Mutating a minibinder against a Stappiaceae heme oxygenase

The starting design is a 93-residue minibinder that lies against a mostly helical surface of heme oxygenase from Stappiaceae, using three helices and a C-terminal loop. All structures here, and every rise or fall in binding, are computed predictions that no measurement has confirmed.

Target sequence: MDDPHGRLTWFLAAQRSGLAAIFQSRASEACVLSGTVVDDLVRRLDQDLLSAGAVAVEVAPAGPLEPLAIDYLVLGSRLGTQALRLRLFSGDRADEIPAYFRAPALPQLWRAHCLALEAIAPGSARADRILENVKTGFALFAHAAAAQKT

Starting binder sequence: DDDEEKIKKLAKKAKKFLKELAKEFKENGDEDAAEEVESQIEFIEDNNFGVNSDEPLSLRAQIQLAYLLFNLRRFEDGDDDFFFFNPFDFDDD

Predicted complex (target, then binder):
């Protein structure tokens, strides 16, 4: 990957497509801890892609995913995004940083999510379903990223 | 058994990367991010990902292991474009 600008635009499009597909995979009435976070991130990504003159390629959602699996996929990405911001934009003014990278890391929400996971008995049917749903989400993000390179 | 050795190697790389990241956050004055990275390091060290343990893994540990295995397979297949919260970028010098 020798083109940092093309790589950044591809990354943002992949995140937009993947987050939308993950969130669309929730049951229609499911309450997720990360719902407002997804909403905010998608708005930021739409703004960034518009500024870059790019459009994310949509991918189909998975079947219904457990709320805790969706929360892991959304909230688990925030620290890594903060790390990327530090490495890519450490000398830049705020208005030069893509809005996606200006979203907060939300460590308190992540800690709350981790406690919820730890309360679920290992090996229970619910735990197994959440684990399988998270793996499905990883594959869905990878699929979304591949779709942006066509 | 062969996967167990790869998990150990990947876990060591992840810890090394996270230790460097925590240092960078501290140097940049971002103490909240540094604390969360340090918490993640402690989680990896406390869980050992089932290696040499007969105790069942917590759901959180199973998910983290699944994440590492997912990244390992993509990395070994030459997919350097892994993008999902990429704290494990192995392309730095």
């Amino acid at each position: 990957m020798d083109d940092p600008h093309g790589r950044l635009t591809w990354f943002l499009a992949a995140q937009r497509s993947g987050l939308a597909a993950i969130f669309q995979s929730r049951a229609s009435e499911a309450c997720v801890l990360s719902g407002t976070v997804v909403d905010d991130l998608v708005r930021r990504l739409d703004q960034d892609l518009l500024s870059a003159g790019a459009v994310a390629v949509e991918v189909a959602p998975a079947g219904p995913l457990e709320p805790l699996a969706i929360d892991y996929l959304v909230l688990g990405s925030r620290l890594g995004t903060q790390a990327l911001r530090l490495r890519l934009f450490s000398g830049d003014r705020a208005d030069e940083i893509p809005a996606y990278f200006r979203a907060p890391a939300l460590p308190q929400l992540w800690r709350a999510h981790c406690l919820a996971l730890e309360a679920i008995a290992p090996g229970s049917a619910r735990a197994d379903r959440i684990l399988e749903n998270v793996k499905t989400g990883f594959a869905l993000f990878a699929h979304a990223a591949a779709a942006q390179k066509t | 058994d062969d996967d167990e050795e790869k998990i150990k190697k990947l876990a060591k790389k992840a810890k090394k990367f996270l230790k460097e990241l925590a240092k960078e956050f501290k140097e940049n004055g971002d103490e909240d991010a540094a604390e969360e990275v340090e918490s993640q390091i402690e989680f990896i060290e406390d869980n050992n990902f089932g290696v040499n343990s007969d105790e069942p893994l917590s759901l959180r540990a199973q998910i983290q292991l699944a994440y590492l295995l997912f990244n390992l397979r993509r990395f070994e297949d030459g997919d350097d474009d892994f993008f999902f919260f990429n704290p494990f970028d192995f392309d730095d010098d």

The binder's first helix meets the target between Gln82 and Arg87, and its second helix reaches target Leu79, Trp110 and Arg111. The third lays binder Leu59, Ile63, Tyr67 and Phe70 along a hydrophobic strip that includes target Leu117, Val134 and Phe138. Phenylalanines in the binder's C-terminal loop settle near target Leu73 and Phe141. Each candidate is made from the running best and compared with it.

The first candidate carries Glu36→Phe/Val37→Ala in the second helix. Glu36 rests on target Leu79 and Trp110, hydrogen-bonds to Trp110 and forms a salt bridge with Arg111, while Val37 only grazes Leu79. Computed binding goes up sharply, and both mutations pass into the running best. Phe36 nestles among target Leu79, Ala105, Pro107 and Trp110, and Ala37 remains peripheral. Binder Asp32 and Glu35 also come to rest on target Pro107, and binder Ala33 on target Gln82. An aromatic ring probably suits this nonpolar patch better than a carboxylate does, though the smaller residue at 37 may contribute too.

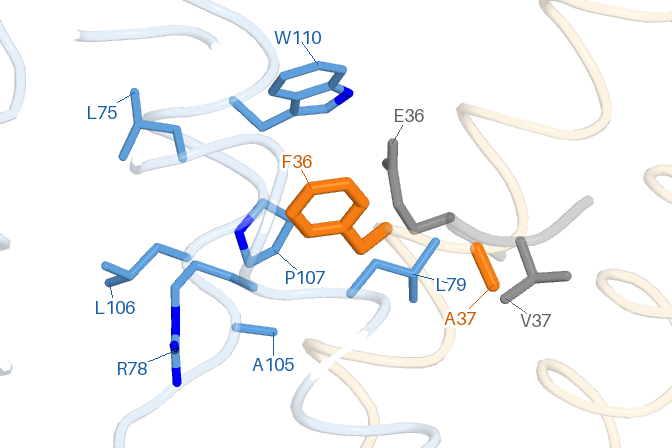
Glu36→Phe/Val37→Ala near target Leu79, Ala105, Pro107 and Trp110, with old side chains gray, new ones orange and target residues blue. Here and below, any dashes link polar atoms that lie close in one sampled model; the text goes by what most predictions agree on, which may be fewer bonds.

Phe84→Leu/Phe85→Ala alters the C-terminal loop, where Phe84 currently touches target Phe141 and Phe85 touches target Ser77. Computed binding is about unchanged, so the running best stands. Leu84 contacts target Phe138 and Phe141, and Ala85 finds target Gly80 and Thr81. The loop seems able to rearrange around smaller side chains.

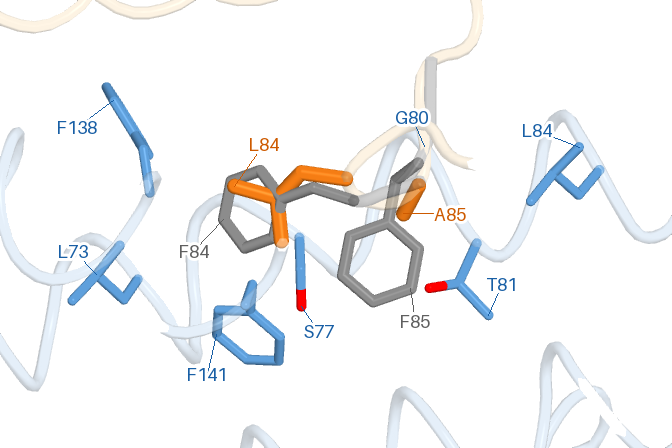
Phe84→Leu/Phe85→Ala with target Ser77, Gly80, Thr81, Phe138 and Phe141.

Next comes Phe25→Val/Asp80→Pro. Phe25, in the first helix, spans target Leu79, Gln82 and Leu86, whereas Asp80 in the loop just brushes target Arg7. Computed binding goes down. Val25 hardly reaches Leu86, Pro80 has no lasting contact, and a hydrogen bond from binder Asp30 to target Gln82 disappears. Valine is probably too short to cover the same surface, although proline may also constrain the loop.

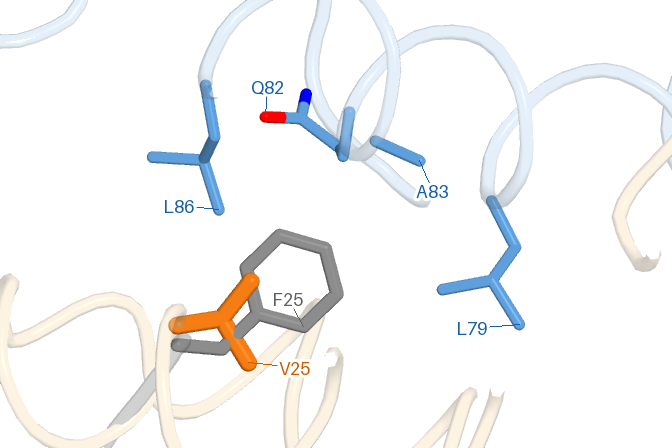
Phe25→Val facing target Leu79, Gln82, Ala83 and Leu86.

Glu24→Asn/Ala37→Gly changes one residue in each of the first two helices. Glu24 lightly touches target Leu86, as Ala37 does target Leu79. The pair sends computed binding down. Asn24 settles on Leu86 and Gly37 stays marginal, while binder Gln64 leaves target Tyr72. These contacts explain little, but both new residues are poorer helix formers and may loosen the scaffold.

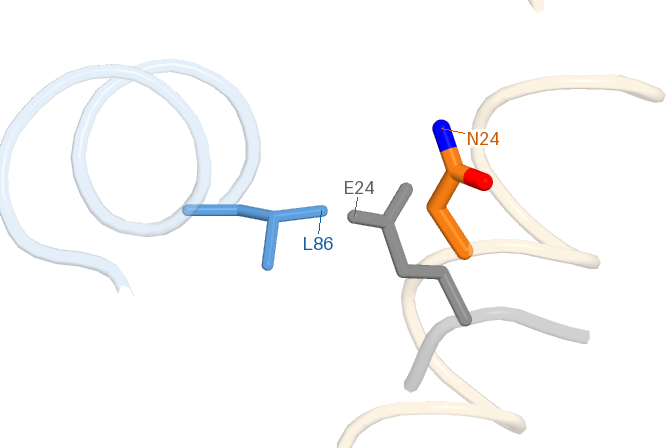
Glu24→Asn beside target Leu86.

Back in the loop, Phe83→Met/Phe84→Met replaces one ring that has no consistent partner and another, Phe84, that lies on target Phe141. Computed binding holds about level, and neither mutation is kept. Met83 also lacks a partner, while Met84 reaches target Ala14, Gln15 and Phe141. A flexible hydrophobic chain apparently serves as well as a ring here.

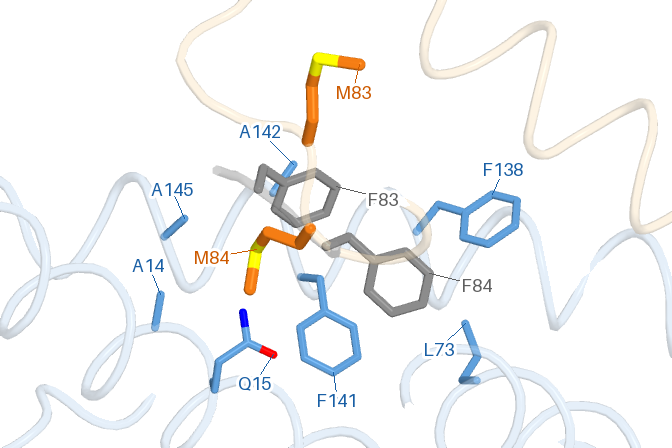
Phe83→Met/Phe84→Met with target Ala14, Gln15, Phe138 and Phe141.

Phe25→Tyr/Phe36→Gln makes two helical positions more polar. Phe25 covers target Leu79, Gln82 and Leu86, and Phe36 sits among target Leu79, Ala105, Pro107 and Trp110. Computed binding goes down steeply. Tyr25 hydrogen-bonds to the backbone of Gln82 but gives up Leu79, and Gln36 only skims its surroundings. Binder Glu35 also loses a salt bridge to target Arg111. The new hydrogen bond probably cannot repay the loss of buried nonpolar surface around Leu79.

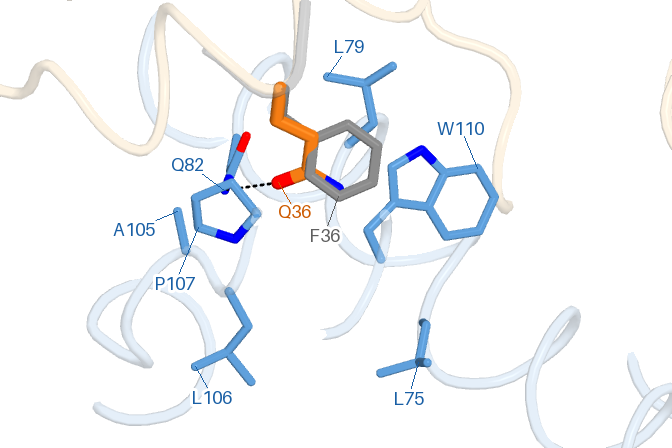
Phe36→Gln among target Leu79, Ala105, Pro107 and Trp110.

Phe25→Leu/Gln40→Leu again replaces the ring over target Leu79, Gln82 and Leu86, along with a second-helix glutamine that lies against target Trp110 and hydrogen-bonds to it. The result is a large drop in computed binding. Leu25 keeps only Leu86, and Leu40 touches Leu79 instead of Trp110. Reduced coverage and the missing hydrogen bond are both plausible causes.

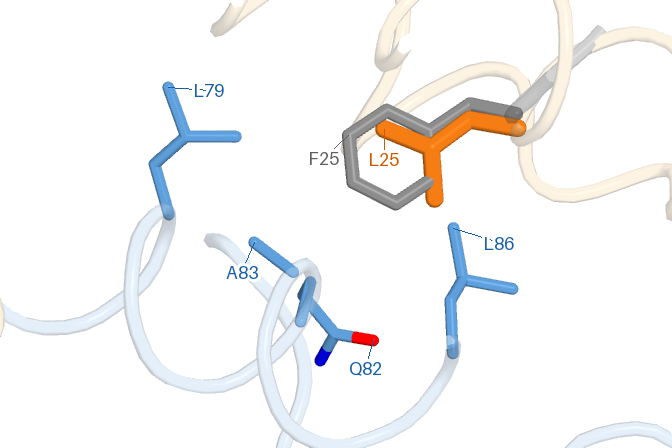
Phe25→Leu opposite target Leu79, Gln82, Ala83 and Leu86.

In Leu59→Ile/Phe82→His, the outgoing leucine sets the third helix against target Leu117, Ile120, Ala127 and Ile130, and the loop phenylalanine touches target Phe11. Here computed binding goes down. Ile59 trades Ile120 for target Leu131, and His82 merely grazes target Arg7. Isoleucine branches closer to the backbone and may fit this pocket less well, or the lost aromatic contact may be responsible.

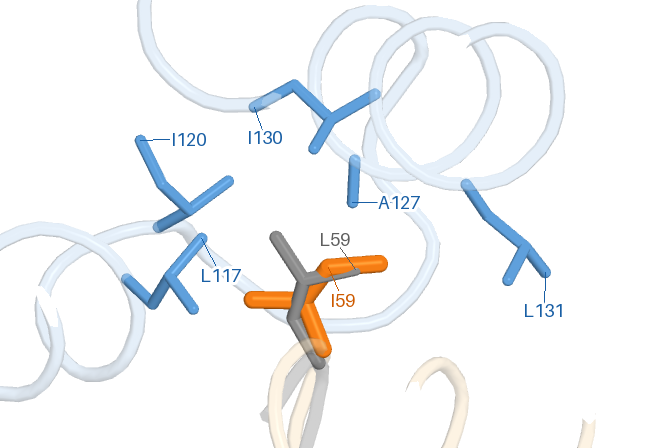
Leu59→Ile amid target Leu117, Ile120, Ala127, Ile130 and Leu131.

Asp32→Ala/Glu35→Asp shortens two second-helix residues that lean on target Pro107, with Glu35 also paired to target Arg111. Computed binding goes down by a wide margin. Both replacements still touch Pro107, but the salt bridge is gone, as is the hydrogen bond from binder Asp30 to target Gln82. Asp35 likely has the charge without the reach, and the removed Asp32 may have been steadying the start of its helix.

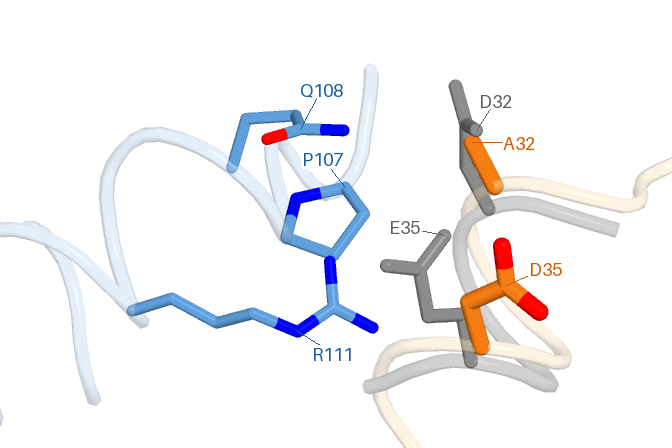
Asp32→Ala/Glu35→Asp alongside target Pro107, Gln108 and Arg111.

Leu21→Phe/Ser58→Trp introduces two aromatic rings. Leu21 in the first helix rests on target Ala83, and Ser58, just before the third helix, scarcely meets target Pro122. Computed binding falls a long way. Phe21 contacts target Ala83 and Arg87, and Trp58 lands on target Leu117 and Glu118. The binder shifts, however, and its Leu59 loses target Leu117, Ile120 and Ala127. The added bulk seems to displace packing that is worth more than the new contacts.

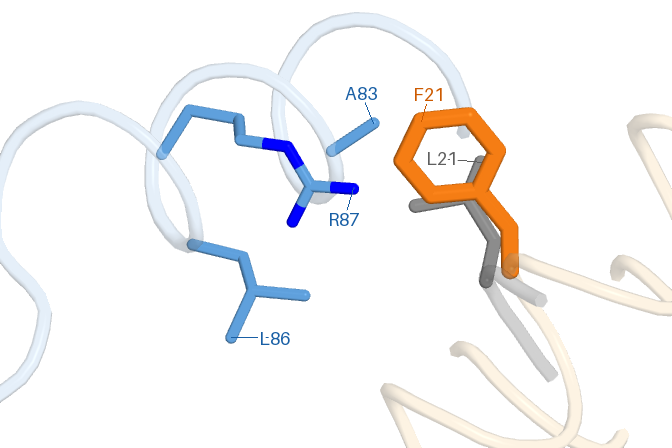
Leu21→Phe near target Ala83, Leu86 and Arg87.

Glu24→Arg/Phe25→Tyr changes neighbors in the first helix, one at the edge of target Leu86 and the other across target Leu79, Gln82 and Leu86. With this pair, computed binding goes far down. Arg24 lies on Leu86 and hydrogen-bonds to target Ser90, but Tyr25 retains only Gln82, and binder Phe36 slips off target Ala105. Both Tyr25 candidates lose that position's Leu79 contact and the Asp30 hydrogen bond, which suggests that the hydroxyl is hard to accommodate.

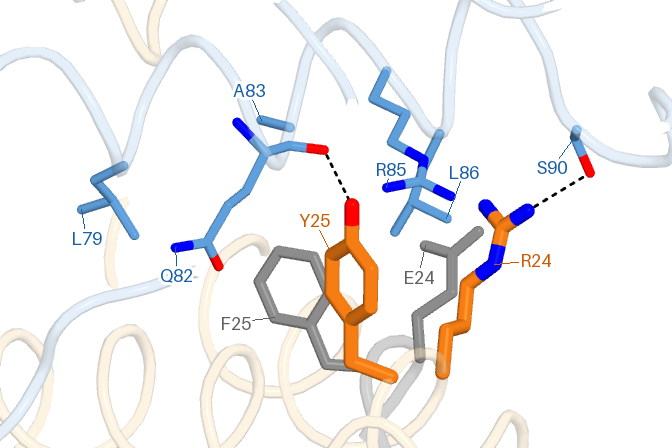
Glu24→Arg/Phe25→Tyr with target Leu79, Gln82, Leu86 and Ser90.

The next candidate is Asp32→Val/Arg60→Phe. Asp32 touches target Pro107, while Arg60 in the third helix runs along target Cys114 and Leu117 to a salt bridge with Glu118. Computed binding goes down heavily. Val32 stays on Pro107, and Phe60 adds target Trp110 but cannot pair with Glu118. Binder Asp30 and Ala33 both part from target Gln82, so the cost may come from a disturbed second helix as well as the missing charge pair.

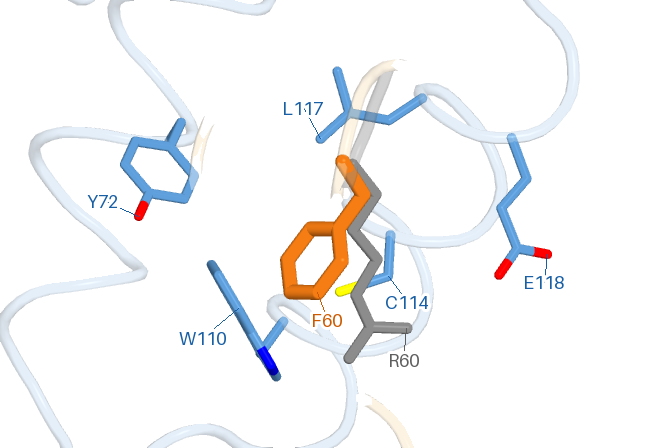
Arg60→Phe beside target Trp110, Cys114, Leu117 and Glu118.

Asp32→Thr/Ser39→Arg stays within the second helix, where Asp32 meets target Pro107 and Ser39 brushes target Trp110. A large fall in computed binding follows. Thr32 keeps Pro107, but binder Asp30 and Ala33 again lose target Gln82, and Arg39 brings a positive charge close to target Arg111. Repulsion is one likely cause. The poor showing of alanine, valine and threonine also points to a role for Asp32, though none is tested alone.

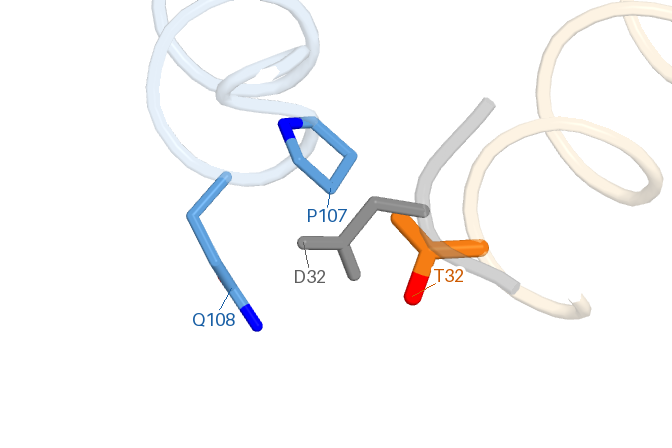
Asp32→Thr next to target Pro107 and Gln108.

Gln40→Tyr/Asp80→Gln exchanges the glutamine that hydrogen-bonds to target Trp110 and the loop aspartate that grazes target Arg7. Computed binding goes down sharply. Tyr40 presses on target Leu79 and Trp110 without the hydrogen bond, and Gln80 is as marginal as its predecessor. Together with the Leu40 candidate, this suggests that packing does not replace the polar contact at position 40.

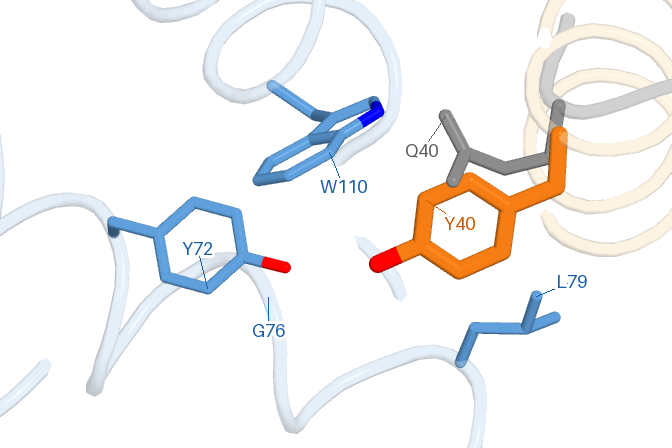
Gln40→Tyr with target Tyr72, Gly76, Leu79 and Trp110.

Phe83→Glu/Phe85→Glu puts two acids in the loop, where Phe83 has no stable contact and Phe85 lies on target Ser77. Computed binding hardly moves, leaving the running best as it is. Glu83 stays free of the target, and Glu85 only just reaches target Arg87. These two rings appear to contribute little.

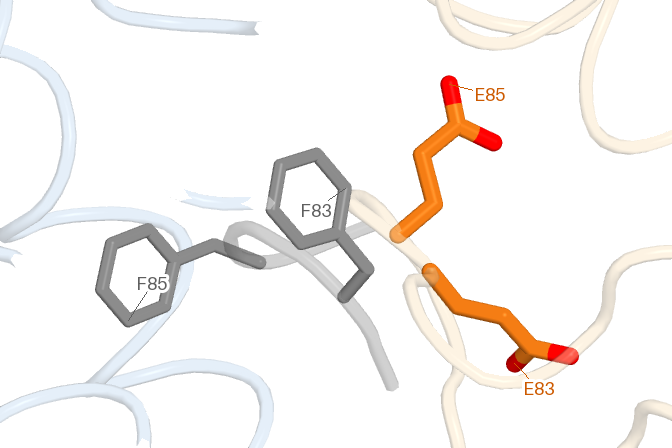
Phe83→Glu/Phe85→Glu, with the old binder laid onto the new pose and no target residue near enough to draw.

Leu59→Ala/Gln64→Val trims the third helix. Leu59 sits among target Leu117, Ile120, Ala127 and Ile130, and Gln64 rests on target Tyr72. This candidate takes computed binding down. Ala59 reaches only Ala127, Val64 has no regular partner, and the binder repositions, with its Ala66 leaving target Lys135. As with Ile59, the Ile120 contact is lost, so leucine's length and shape may help to locate this helix.

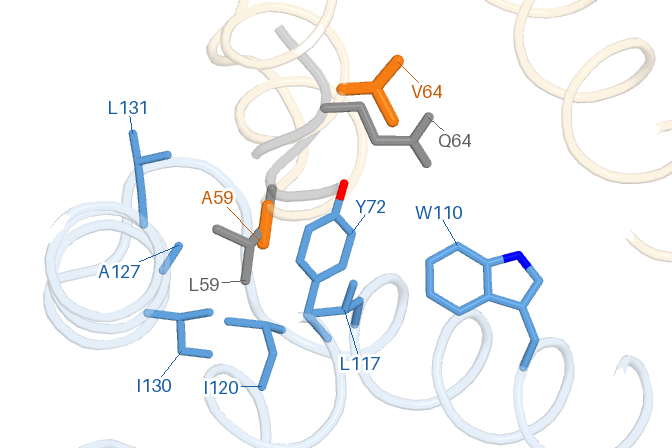
Leu59→Ala/Gln64→Val with target Tyr72, Leu117, Ile120, Ala127 and Ile130.

Leu18→Ile/Glu35→Arg involves a first-helix leucine at the fringe of target Leu79 and the glutamate that touches target Pro107 and pairs with Arg111. Computed binding goes down. Neither new residue holds a contact with the target. Reversing the charge removes the salt bridge that Asp35 also fails to make, which is the likeliest explanation.

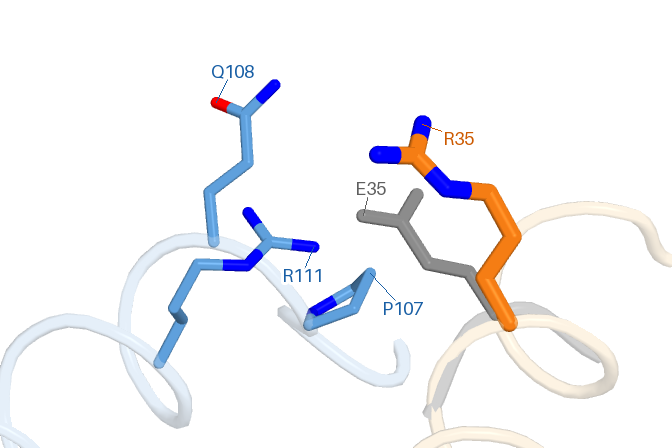
Glu35→Arg near target Pro107, Gln108 and Arg111.

Tyr67→Gln/Asp91→Arg replaces a third-helix tyrosine lying on target Phe138 and an aspartate near the C-terminus with no fixed partner. Computed binding goes up, and this candidate becomes the running best. Gln67 keeps the Phe138 contact while also resting against target Tyr72 and hydrogen-bonding to it. The slimmer amide probably suits a site with a tyrosine hydroxyl beside nonpolar surface. Arg91 makes no persistent contact, but an effect of its charge cannot be excluded.

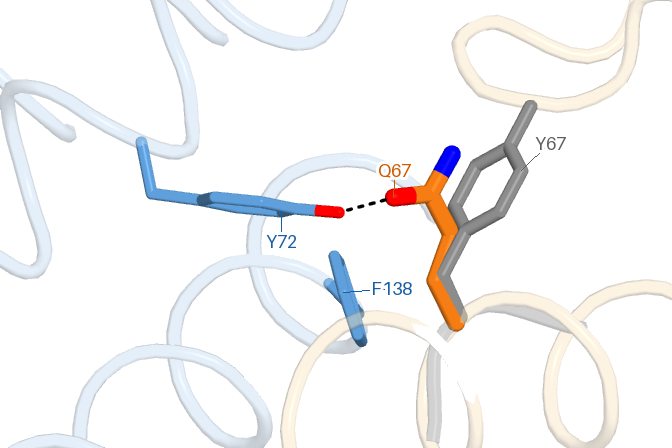
Tyr67→Gln with target Tyr72 and Phe138.

The overall best design carries Glu36→Phe/Val37→Ala/Tyr67→Gln/Asp91→Arg. Its computed binding is far above that of the starting design, and its interface is predicted with confidence.

Final binder sequence: DDDEEKIKKLAKKAKKFLKELAKEFKENGDEDAAEFAESQIEFIEDNNFGVNSDEPLSLRAQIQLAQLLFNLRRFEDGDDDFFFFNPFDFRDD

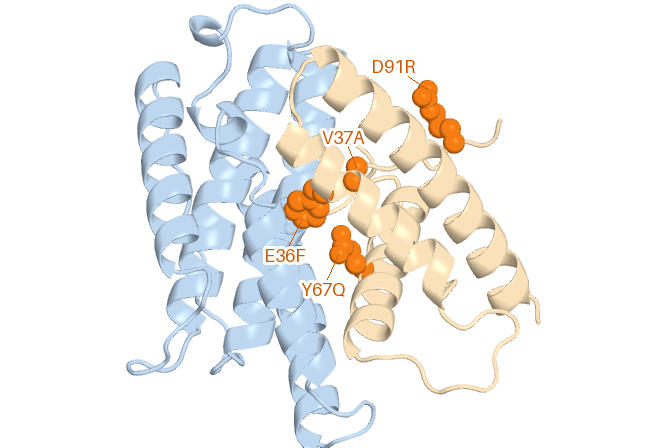
The whole final complex, with the target pale blue, the binder pale orange and the side chains that differ from the start as orange spheres.

For this target, the predictions favor an interface carried by the binder's helices, although the paired mutations make each single-position lesson an inference. The preferred hydrophobic anchors are Phe25 across target Leu79, Gln82 and Leu86, Phe36 among target Leu79, Pro107 and Trp110, and Leu59 beside target Leu117 and Ile120. Binder Ile63 and Phe70 extend that packing but are untested.

Around these anchors, the predictions favor polar side chains of matching reach and charge: Gln40 for target Trp110, Gln67 for target Tyr72, Glu35 for target Arg111 and Arg60 for target Glu118, with Asp32 retained early in the second helix. Binder positions 83 to 85 tolerate varied side chains with little computed effect. The changes to avoid are shrinking the anchors or making them polar, trading the polar pairs for hydrophobic bulk, placing positive charge near target Arg111, putting poor helix formers in the helices, and crowding binder positions 21 and 58 with large rings.